Student: What part of the target does this antibody Fv cover?

Tutor: The target is a DUF4259 domain-containing protein. The Fv covers the end of a helix, the loop that follows it, and adjoining strands and part of another helix. Every structure and outcome we discuss is computed rather than measured, so real binding may differ.

Student: Here is the target sequence: MSDWNPKDPEALTTRYDLADWSVDDRADVAAALADAEIAHSWDGSELLVAQDTEQVVDAILDEIEDELDNHEDGDDESGEDNITEYELDEWSEGERKQLCDMLDNLDIGYRWDGTMLLVPIGVEAIVDSCLDSIDSRGVTFVDDNN

And here is the starting binder: VH: QVQLQESGPGLVKPSETLSLTCTVSGFSISDNAWHWVRQAPGKGLEWLGVIFVGLPPTYNTPFTSRLTISVDTSKNQFSLKLSSVTAADTAVYYCARGGNSDSAHWGQGTLVTVSS VL: EIVLTQSPDFQSVTPKEKVTITCRASQSVLDFLHWYQQKPDQSPKLLIKHASELLSGIPSRFSGSGSGTDFTLTINSLEAEDAATYYCQQGYSLLRTFGQGTKLEIK

Folding the sequences together gives this model.
Amino acid sequence: MSDWNPKDPEALTTRYDLADWSVDDRADVAAALADAEIAHSWDGSELLVAQDTEQVVDAILDEIEDELDNHEDGDDESGEDNITEYELDEWSEGERKQLCDMLDNLDIGYRWDGTMLLVPIGVEAIVDSCLDSIDSRGVTFVDDNN
Amino acid sequence: QVQLQESGPGLVKPSETLSLTCTVSGFSISDNAWHWVRQAPGKGLEWLGVIFVGLPPTYNTPFTSRLTISVDTSKNQFSLKLSSVTAADTAVYYCARGGNSDSAHWGQGTLVTVSS
Amino acid sequence: EIVLTQSPDFQSVTPKEKVTITCRASQSVLDFLHWYQQKPDQSPKLLIKHASELLSGIPSRFSGSGSGTDFTLTINSLEAEDAATYYCQQGYSLLRTFGQGTKLEIK
Repeated sequence: MSDWNPKDPEALTTRYDLADWSVDDRADVAAALADAEIAHSWDGSELLVAQDTEQVVDAILDEIEDELDNHEDGDDESGEDNITEYELDEWSEGERKQLCDMLDNLDIGYRWDGTMLLVPIGVEAIVDSCLDSIDSRGVTFVDDNN
Repeated sequence: QVQLQESGPGLVKPSETLSLTCTVSGFSISDNAWHWVRQAPGKGLEWLGVIFVGLPPTYNTPFTSRLTISVDTSKNQFSLKLSSVTAADTAVYYCARGGNSDSAHWGQGTLVTVSS
Repeated sequence: EIVLTQSPDFQSVTPKEKVTITCRASQSVLDFLHWYQQKPDQSPKLLIKHASELLSGIPSRFSGSGSGTDFTLTINSLEAEDAATYYCQQGYSLLRTFGQGTKLEIK
């Protein structure tokens, strides 16, 4: 039960501008807030919370932001780090090399951080298609025989 | 070895459709991204769009309503159609191969003049 | 759209001099910036990819540096054959863009 209503103009609301975060990172924020039982709402890419939860929300955002490791302060106008990450540690070295060959042929920029593939934001649909092509066995959402 | 060759009419009338074909030899068209770039006389390079077989094409924003890039895998060719041309579309048109650790591959370019 | 602005637009240069060409992006392109050379009546030729990776067969007098929004192409000791127009191009966005070009002429 929440008394806080973000559409009430008198509600004490704190806003966070997450426009420079990826869709996946904003989903991680929502999941973390849900785990902490913190009521929240979205106004586009802005996160709205009750003002009295701000300290806990700040800690959650700081933890997730540290994982992003952007080099600057992350001001609201920043396109500072427009990178999407793909963790491919469960892929074979041959599969990762095949992906690199495809991305090179598509003229798509990428970087490796260990087994993490880093690509510019905006190429995700193409990269996803490449990943699906390499994973030709069509592994389902759940890898079991049931 | 690897060669790209543009072909098509050198003269197109205003309001008509400019149509060019790039013939690729030396490797399969299915394994690469393919670009069209143009250069008006005395001007800089202007990227038009890219296509890869099996993926949607991407067009430069001013051209989204007039430009079609397509692939014919049986002929190892990709093509450009630019509709409703004006004198501003007079340019040398280049086709180019995307992605490669050694170098990009470009056609020699073909001049298309839009004139009455 | 990511706008690339080169400087200078034009430069007349004596052989053996060091030449510096800059490219500024309207937003960060990380290191996904490439340099092309185009000689008169020829197709563009890729010199440097990813800001600083010199392609095989390109003379070592060419070098590139920068990341984010500010990039530099350097020709350490200009040769007569380097007379050309130079373009930066960002490969960060699917919507590729070129700078307006820098024309180098030999005195």

With each chain numbered sequentially, how do they meet?

Tutor: Heavy-chain A33, F52 and L55 gather around target L106. Light-chain D31 and R96 form salt bridges with target R111 and D107, respectively. Light-chain F32 lies over target G109 to R111, while light-chain Y92 rests against target N82 and P120. We'll call the best design so far the template and compare each mutant with it.

Student: Does light-chain Y92W leave binding better or worse than at the start?

Tutor: Better, by prediction, so this becomes the template. Like tyrosine, the tryptophan in CDR-L3 hydrogen-bonds to the backbone of target N82 and touches P120, but it also reaches target I83, G109, Y110 and V119. Its broader ring probably covers this patch more fully. As the pose shifts, light-chain S28 gains a backbone hydrogen bond to target N82, while light-chain L94 leaves target I126.

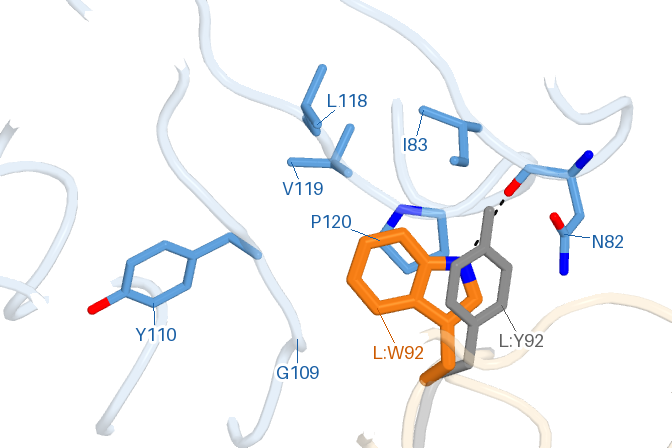
Light-chain Y92W, with the old side chain gray, the new one orange, and target residues including N82, V119 and P120 blue. Throughout, dashed lines are the polar contacts of just the one model drawn; a bond that most other predictions lack is treated as absent in the text.

Student: If light-chain W92F and S93I were the only differences from the template, would binding stay the same?

Tutor: No, it is expected to decrease. This mutant has no reliable pose, so its contacts are unknown. Phenylalanine is smaller than tryptophan and lacks its hydrogen-bond donor, while isoleucine adds bulk where serine only grazes target P120. Either swap could contribute.

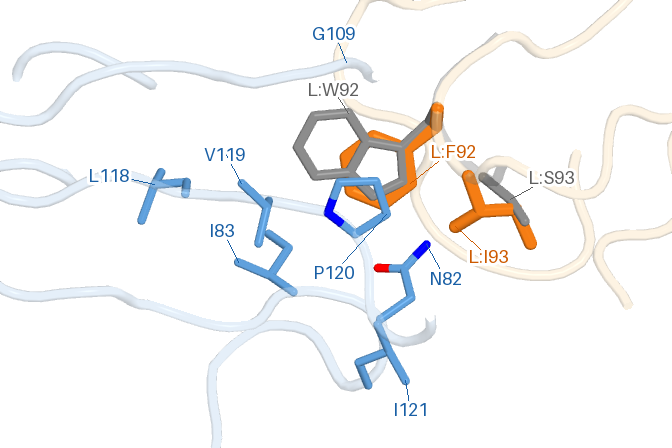
Light-chain W92F and S93I near target N82, I83, P120 and I121.

Student: Is heavy-chain D102T an improvement?

Tutor: No, predicted binding is neither better nor worse. The aspartate in CDR-H3 has no lasting contact with the target, and threonine only brushes target D107. Heavy-chain A33 also settles against that residue, to no evident benefit. The template keeps its aspartate.

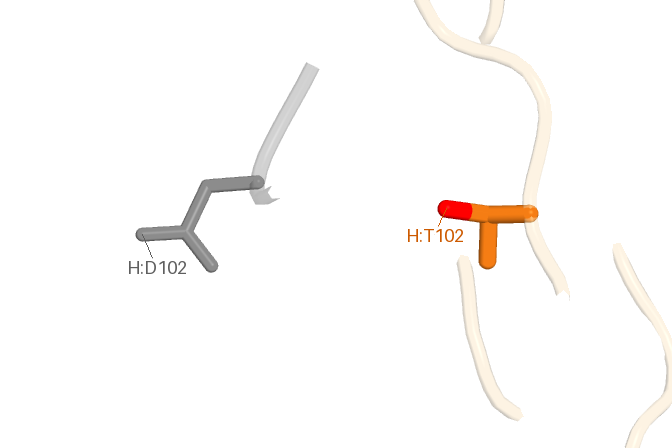
Heavy-chain D102T, with no target residue near enough to show.

Student: Does the mutant with light-chain Q27R and W92A lose affinity?

Tutor: Yes, a great deal of predicted affinity is lost. In the template, the glutamine lies against target N82 and the tryptophan spans the patch around target P120. Alanine's methyl group seems a poor substitute for that ring, but the mutant cannot be placed with confidence, and the arginine may share responsibility.

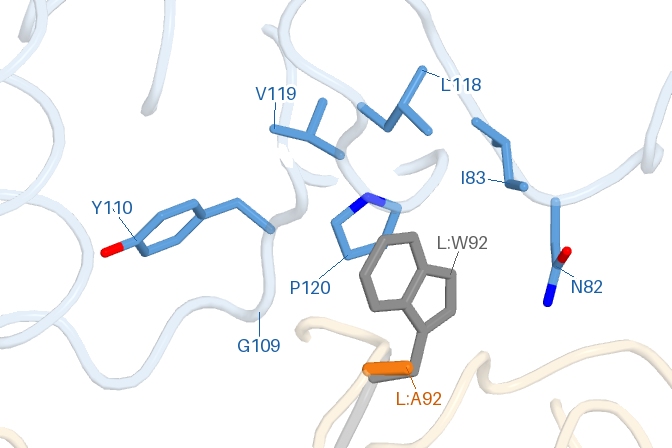
Light-chain W92A beside target N82, G109, V119 and P120.

Student: Say whether light-chain W92D raises binding.

Tutor: It doesn't; it lowers computed binding sharply. No dependable pose emerges, so the reason is an inference. Aspartate removes the broad ring and brings a charge, costly to bury, to a patch that includes the nonpolar target residues I83, V119 and P120.

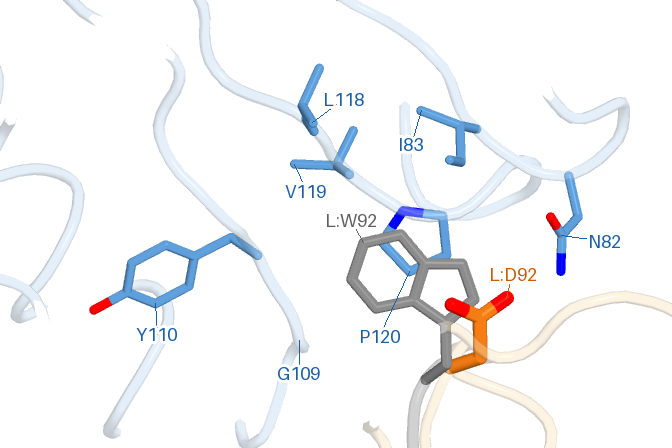
Light-chain W92D with target I83, V119 and P120 among its neighbors.

Student: And does light-chain W92V leave binding better or worse?

Tutor: Far worse in the prediction, again with no trustworthy pose. Valine is nonpolar, so hydrophobic character alone appears insufficient. A short, branched side chain probably cannot stretch from target G109 to P120 as tryptophan does, and it offers no donor to the backbone of target N82.

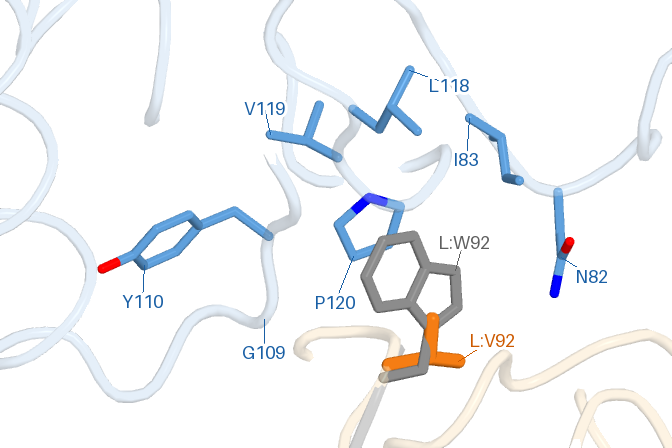
Light-chain W92V near target N82, G109, Y110 and P120.

Student: With heavy-chain A33P and light-chain W92Y together, would binding remain the same?

Tutor: No, it is predicted to fall steeply. Tyrosine undoes the earlier gain. Heavy-chain A33 makes a backbone-to-backbone hydrogen bond with target N105, which proline could disrupt because it lacks an amide hydrogen and constrains the loop. The mutant's pose is too uncertain to confirm that.

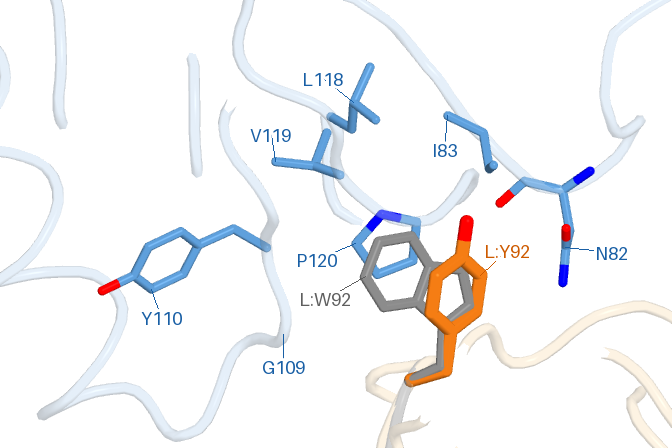
Light-chain W92Y alongside target N82, I83 and P120.

Student: Does heavy-chain G99S improve binding?

Tutor: Yes, it is a predicted improvement, and the serine joins the template. The glycine's backbone hydrogen bond to target D107 gives way to light contact with target D104 and D107. That hardly explains a gain, but the pose shifts, and neighboring heavy-chain N100 now presses against target D107 and hydrogen-bonds to the backbone of target I108. The benefit may lie in how CDR-H3 sits.

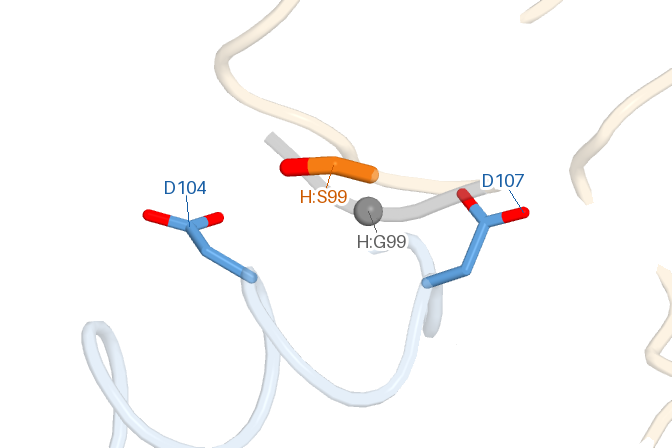
Heavy-chain G99S beside target D104 and D107.

Student: Does light-chain L95T cost any affinity?

Tutor: No, modelled affinity is preserved. Although the pose moves, neither leucine nor threonine keeps in contact with the target, which may be why a more polar side chain makes little difference at this CDR-L3 position. The swap isn't carried forward.

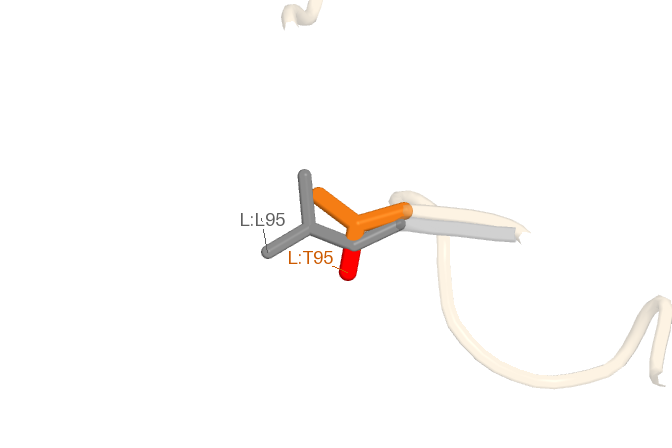
Light-chain L95T, with no target residue within drawing distance.

Student: Say whether light-chain W92F, on its own, raises binding.

Tutor: It doesn't; predicted binding drops. Phenylalanine still meets target I83 and P120, but it loses target G109, Y110 and V119, along with the hydrogen bond to the N82 backbone. In this template, the smaller ring seems to do only part of tryptophan's job.

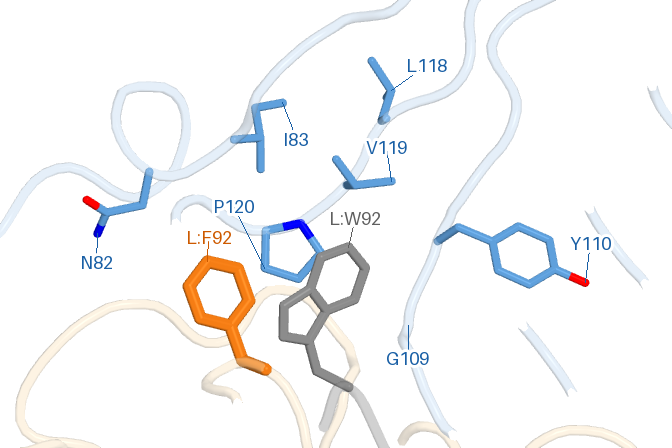
Light-chain W92F among target N82, I83, G109, Y110, V119 and P120.

Student: Tell me whether light-chain F32Y makes binding better or worse.

Tutor: Worse, as modelled. The tyrosine in CDR-L1 stays against target G109 and Y110 and adds a hydrogen bond to the Y110 backbone, but phenylalanine's contact with target R111 disappears. Accommodating the hydroxyl may displace the ring, and a new hydrogen bond need not repay lost packing and the cost of shedding water.

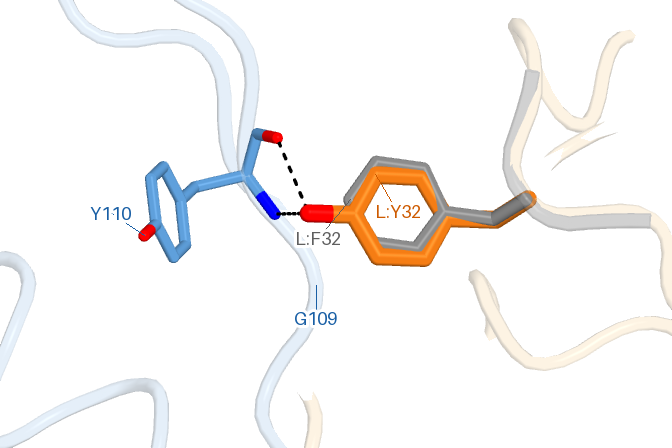
Light-chain F32Y next to target G109 and Y110.

Student: If heavy-chain P57L and S99A were the only changes, would binding hold steady?

Tutor: No, it is expected to increase, and both swaps enter the template. Heavy-chain position 57 has no stable target contact before or after, and the alanine only skims target D107, so the effect looks indirect. In the shifted pose, heavy-chain N32 meets target N105 and heavy-chain F52 reaches target I126. Heavy-chain N100 gains a backbone hydrogen bond to target D107 while giving up bonds to target D104 and I108. Neither swap can take the credit alone.

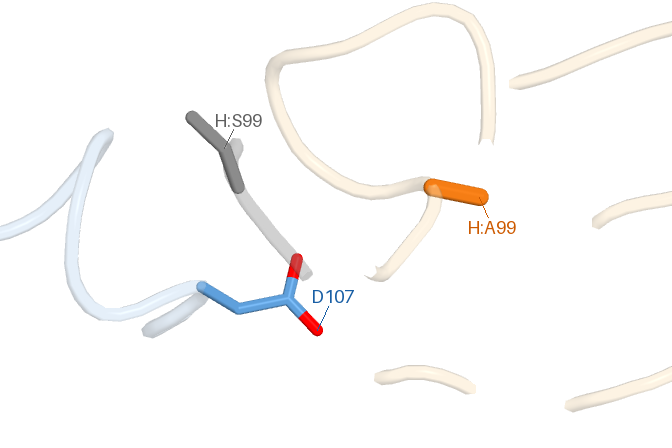
Heavy-chain S99A beside target D107.

Student: Is the mutant with heavy-chain N32H and G98A an improvement?

Tutor: No, it is a large predicted regression. Histidine makes only glancing contact with target N105, where asparagine fits closely, and heavy-chain F52 loses target I126. Alanine, like the glycine it replaces, hardly touches target D107. Added bulk at either position may unsettle the heavy-chain loops, though these modest contact changes don't fully explain so large a drop.

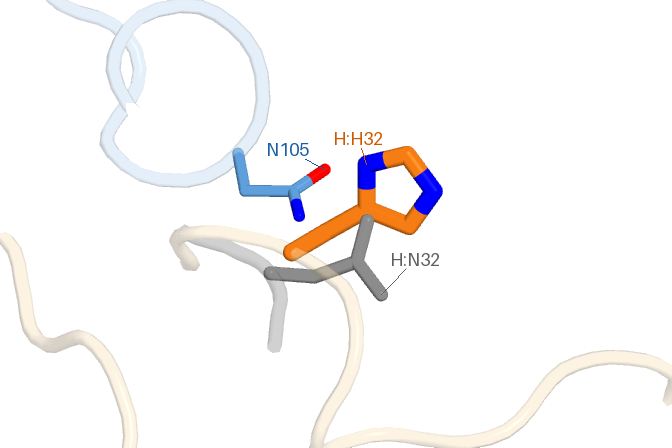
Heavy-chain N32H next to target N105.

Student: Does the light-chain F32L mutant lose affinity?

Tutor: Yes, computed affinity falls. Leucine keeps target G109 and R111 but loses Y110. Light-chain W92 and Q27 pick up contacts as the pose shifts, while heavy-chain N32 and F52 part from target N105 and I126, respectively. Taken with the tyrosine result, this suggests that a flat ring with no hydroxyl best fits this stretch.

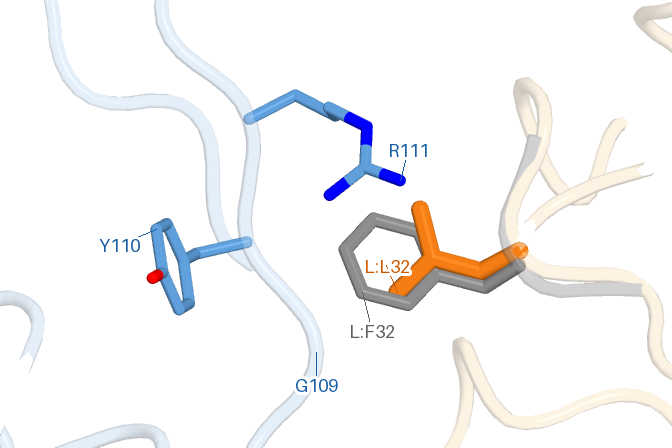
Light-chain F32L beside target G109, Y110 and R111.

Student: On the current template, does light-chain W92F raise binding?

Tutor: It doesn't; predicted binding is about level, and tryptophan stays. Phenylalanine gives up the hydrogen bond to target N82 and the contacts with G109 and V119, and lies against target N82, I83 and P120. Meanwhile, heavy-chain A99 gains a backbone hydrogen bond to target D107, and light-chain F32 reaches target P120. These may compensate, which would explain why the same swap is costly in one template and tolerated in another.

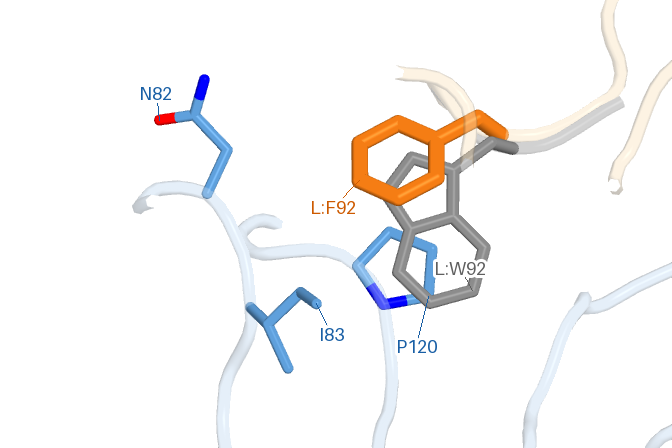
Light-chain W92F near target N82, I83 and P120.

Student: Do heavy-chain A99G and light-chain W92Y leave binding better or worse?

Tutor: Much worse, the prediction says. Glycine makes backbone hydrogen bonds with target D104, N105 and D107, but heavy-chain A33 and N100 lose backbone bonds to target N105 and D107, respectively, and heavy-chain F52 leaves target I126. Tyrosine keeps the bond to target N82 yet misses G109 and V119. A more flexible loop and a narrower ring may both contribute.

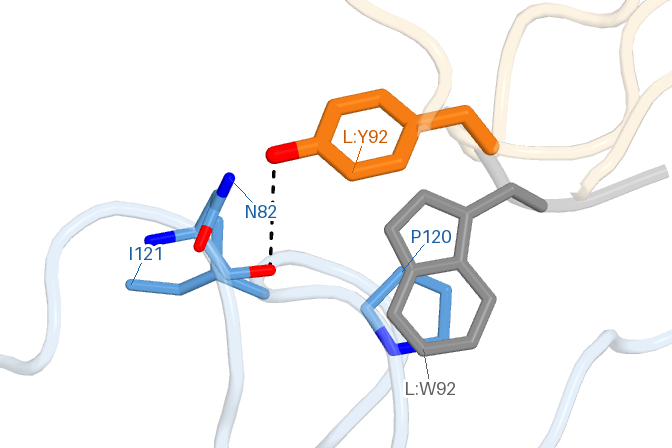
Light-chain W92Y beside target N82, P120 and I121.

Student: Which design comes out best overall?

Tutor: The one carrying light-chain Y92W with heavy-chain P57L and G99A. It is predicted to bind far better than the start, and its interface is modelled with confidence. Its sequence is: VH: QVQLQESGPGLVKPSETLSLTCTVSGFSISDNAWHWVRQAPGKGLEWLGVIFVGLPLTYNTPFTSRLTISVDTSKNQFSLKLSSVTAADTAVYYCARGANSDSAHWGQGTLVTVSS VL: EIVLTQSPDFQSVTPKEKVTITCRASQSVLDFLHWYQQKPDQSPKLLIKHASELLSGIPSRFSGSGSGTDFTLTINSLEAEDAATYYCQQGWSLLRTFGQGTKLEIK

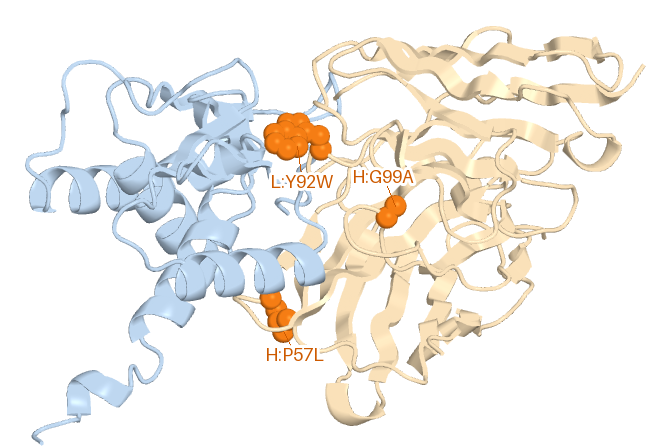
The final complex, with the target pale blue, the binder pale orange, and side chains that differ from the start as orange spheres.

Student: So what does this target want from a binder?

Tutor: The predictions favor a large aromatic residue at light-chain 92, covering the patch around target P120. Tryptophan is the most dependable, and phenylalanine matches it in only one setting. At light-chain 32 they favor phenylalanine, lying across target G109 to R111.

Around those rings, the best design keeps light-chain D31 paired with target R111, light-chain R96 and heavy-chain H35 and N100 bonded to target D107, and heavy-chain F52 and L55 against target L106. These charged, polar and nonpolar matches make chemical sense, though no swap tests them directly. At heavy-chain 99, a small side chain is favored over glycine: serine helps alone, and alanine does better still when accompanied by heavy-chain L57.

The predictions argue against small or acidic residues at light-chain 92, a return to tyrosine there, and tyrosine or leucine at light-chain 32. Heavy-chain A33P, N32H and G98A also deserve caution, although each appears only in a double mutant. Swaps at heavy-chain 102 and light-chain 95, which scarcely engage the target, leave expected binding about where it is.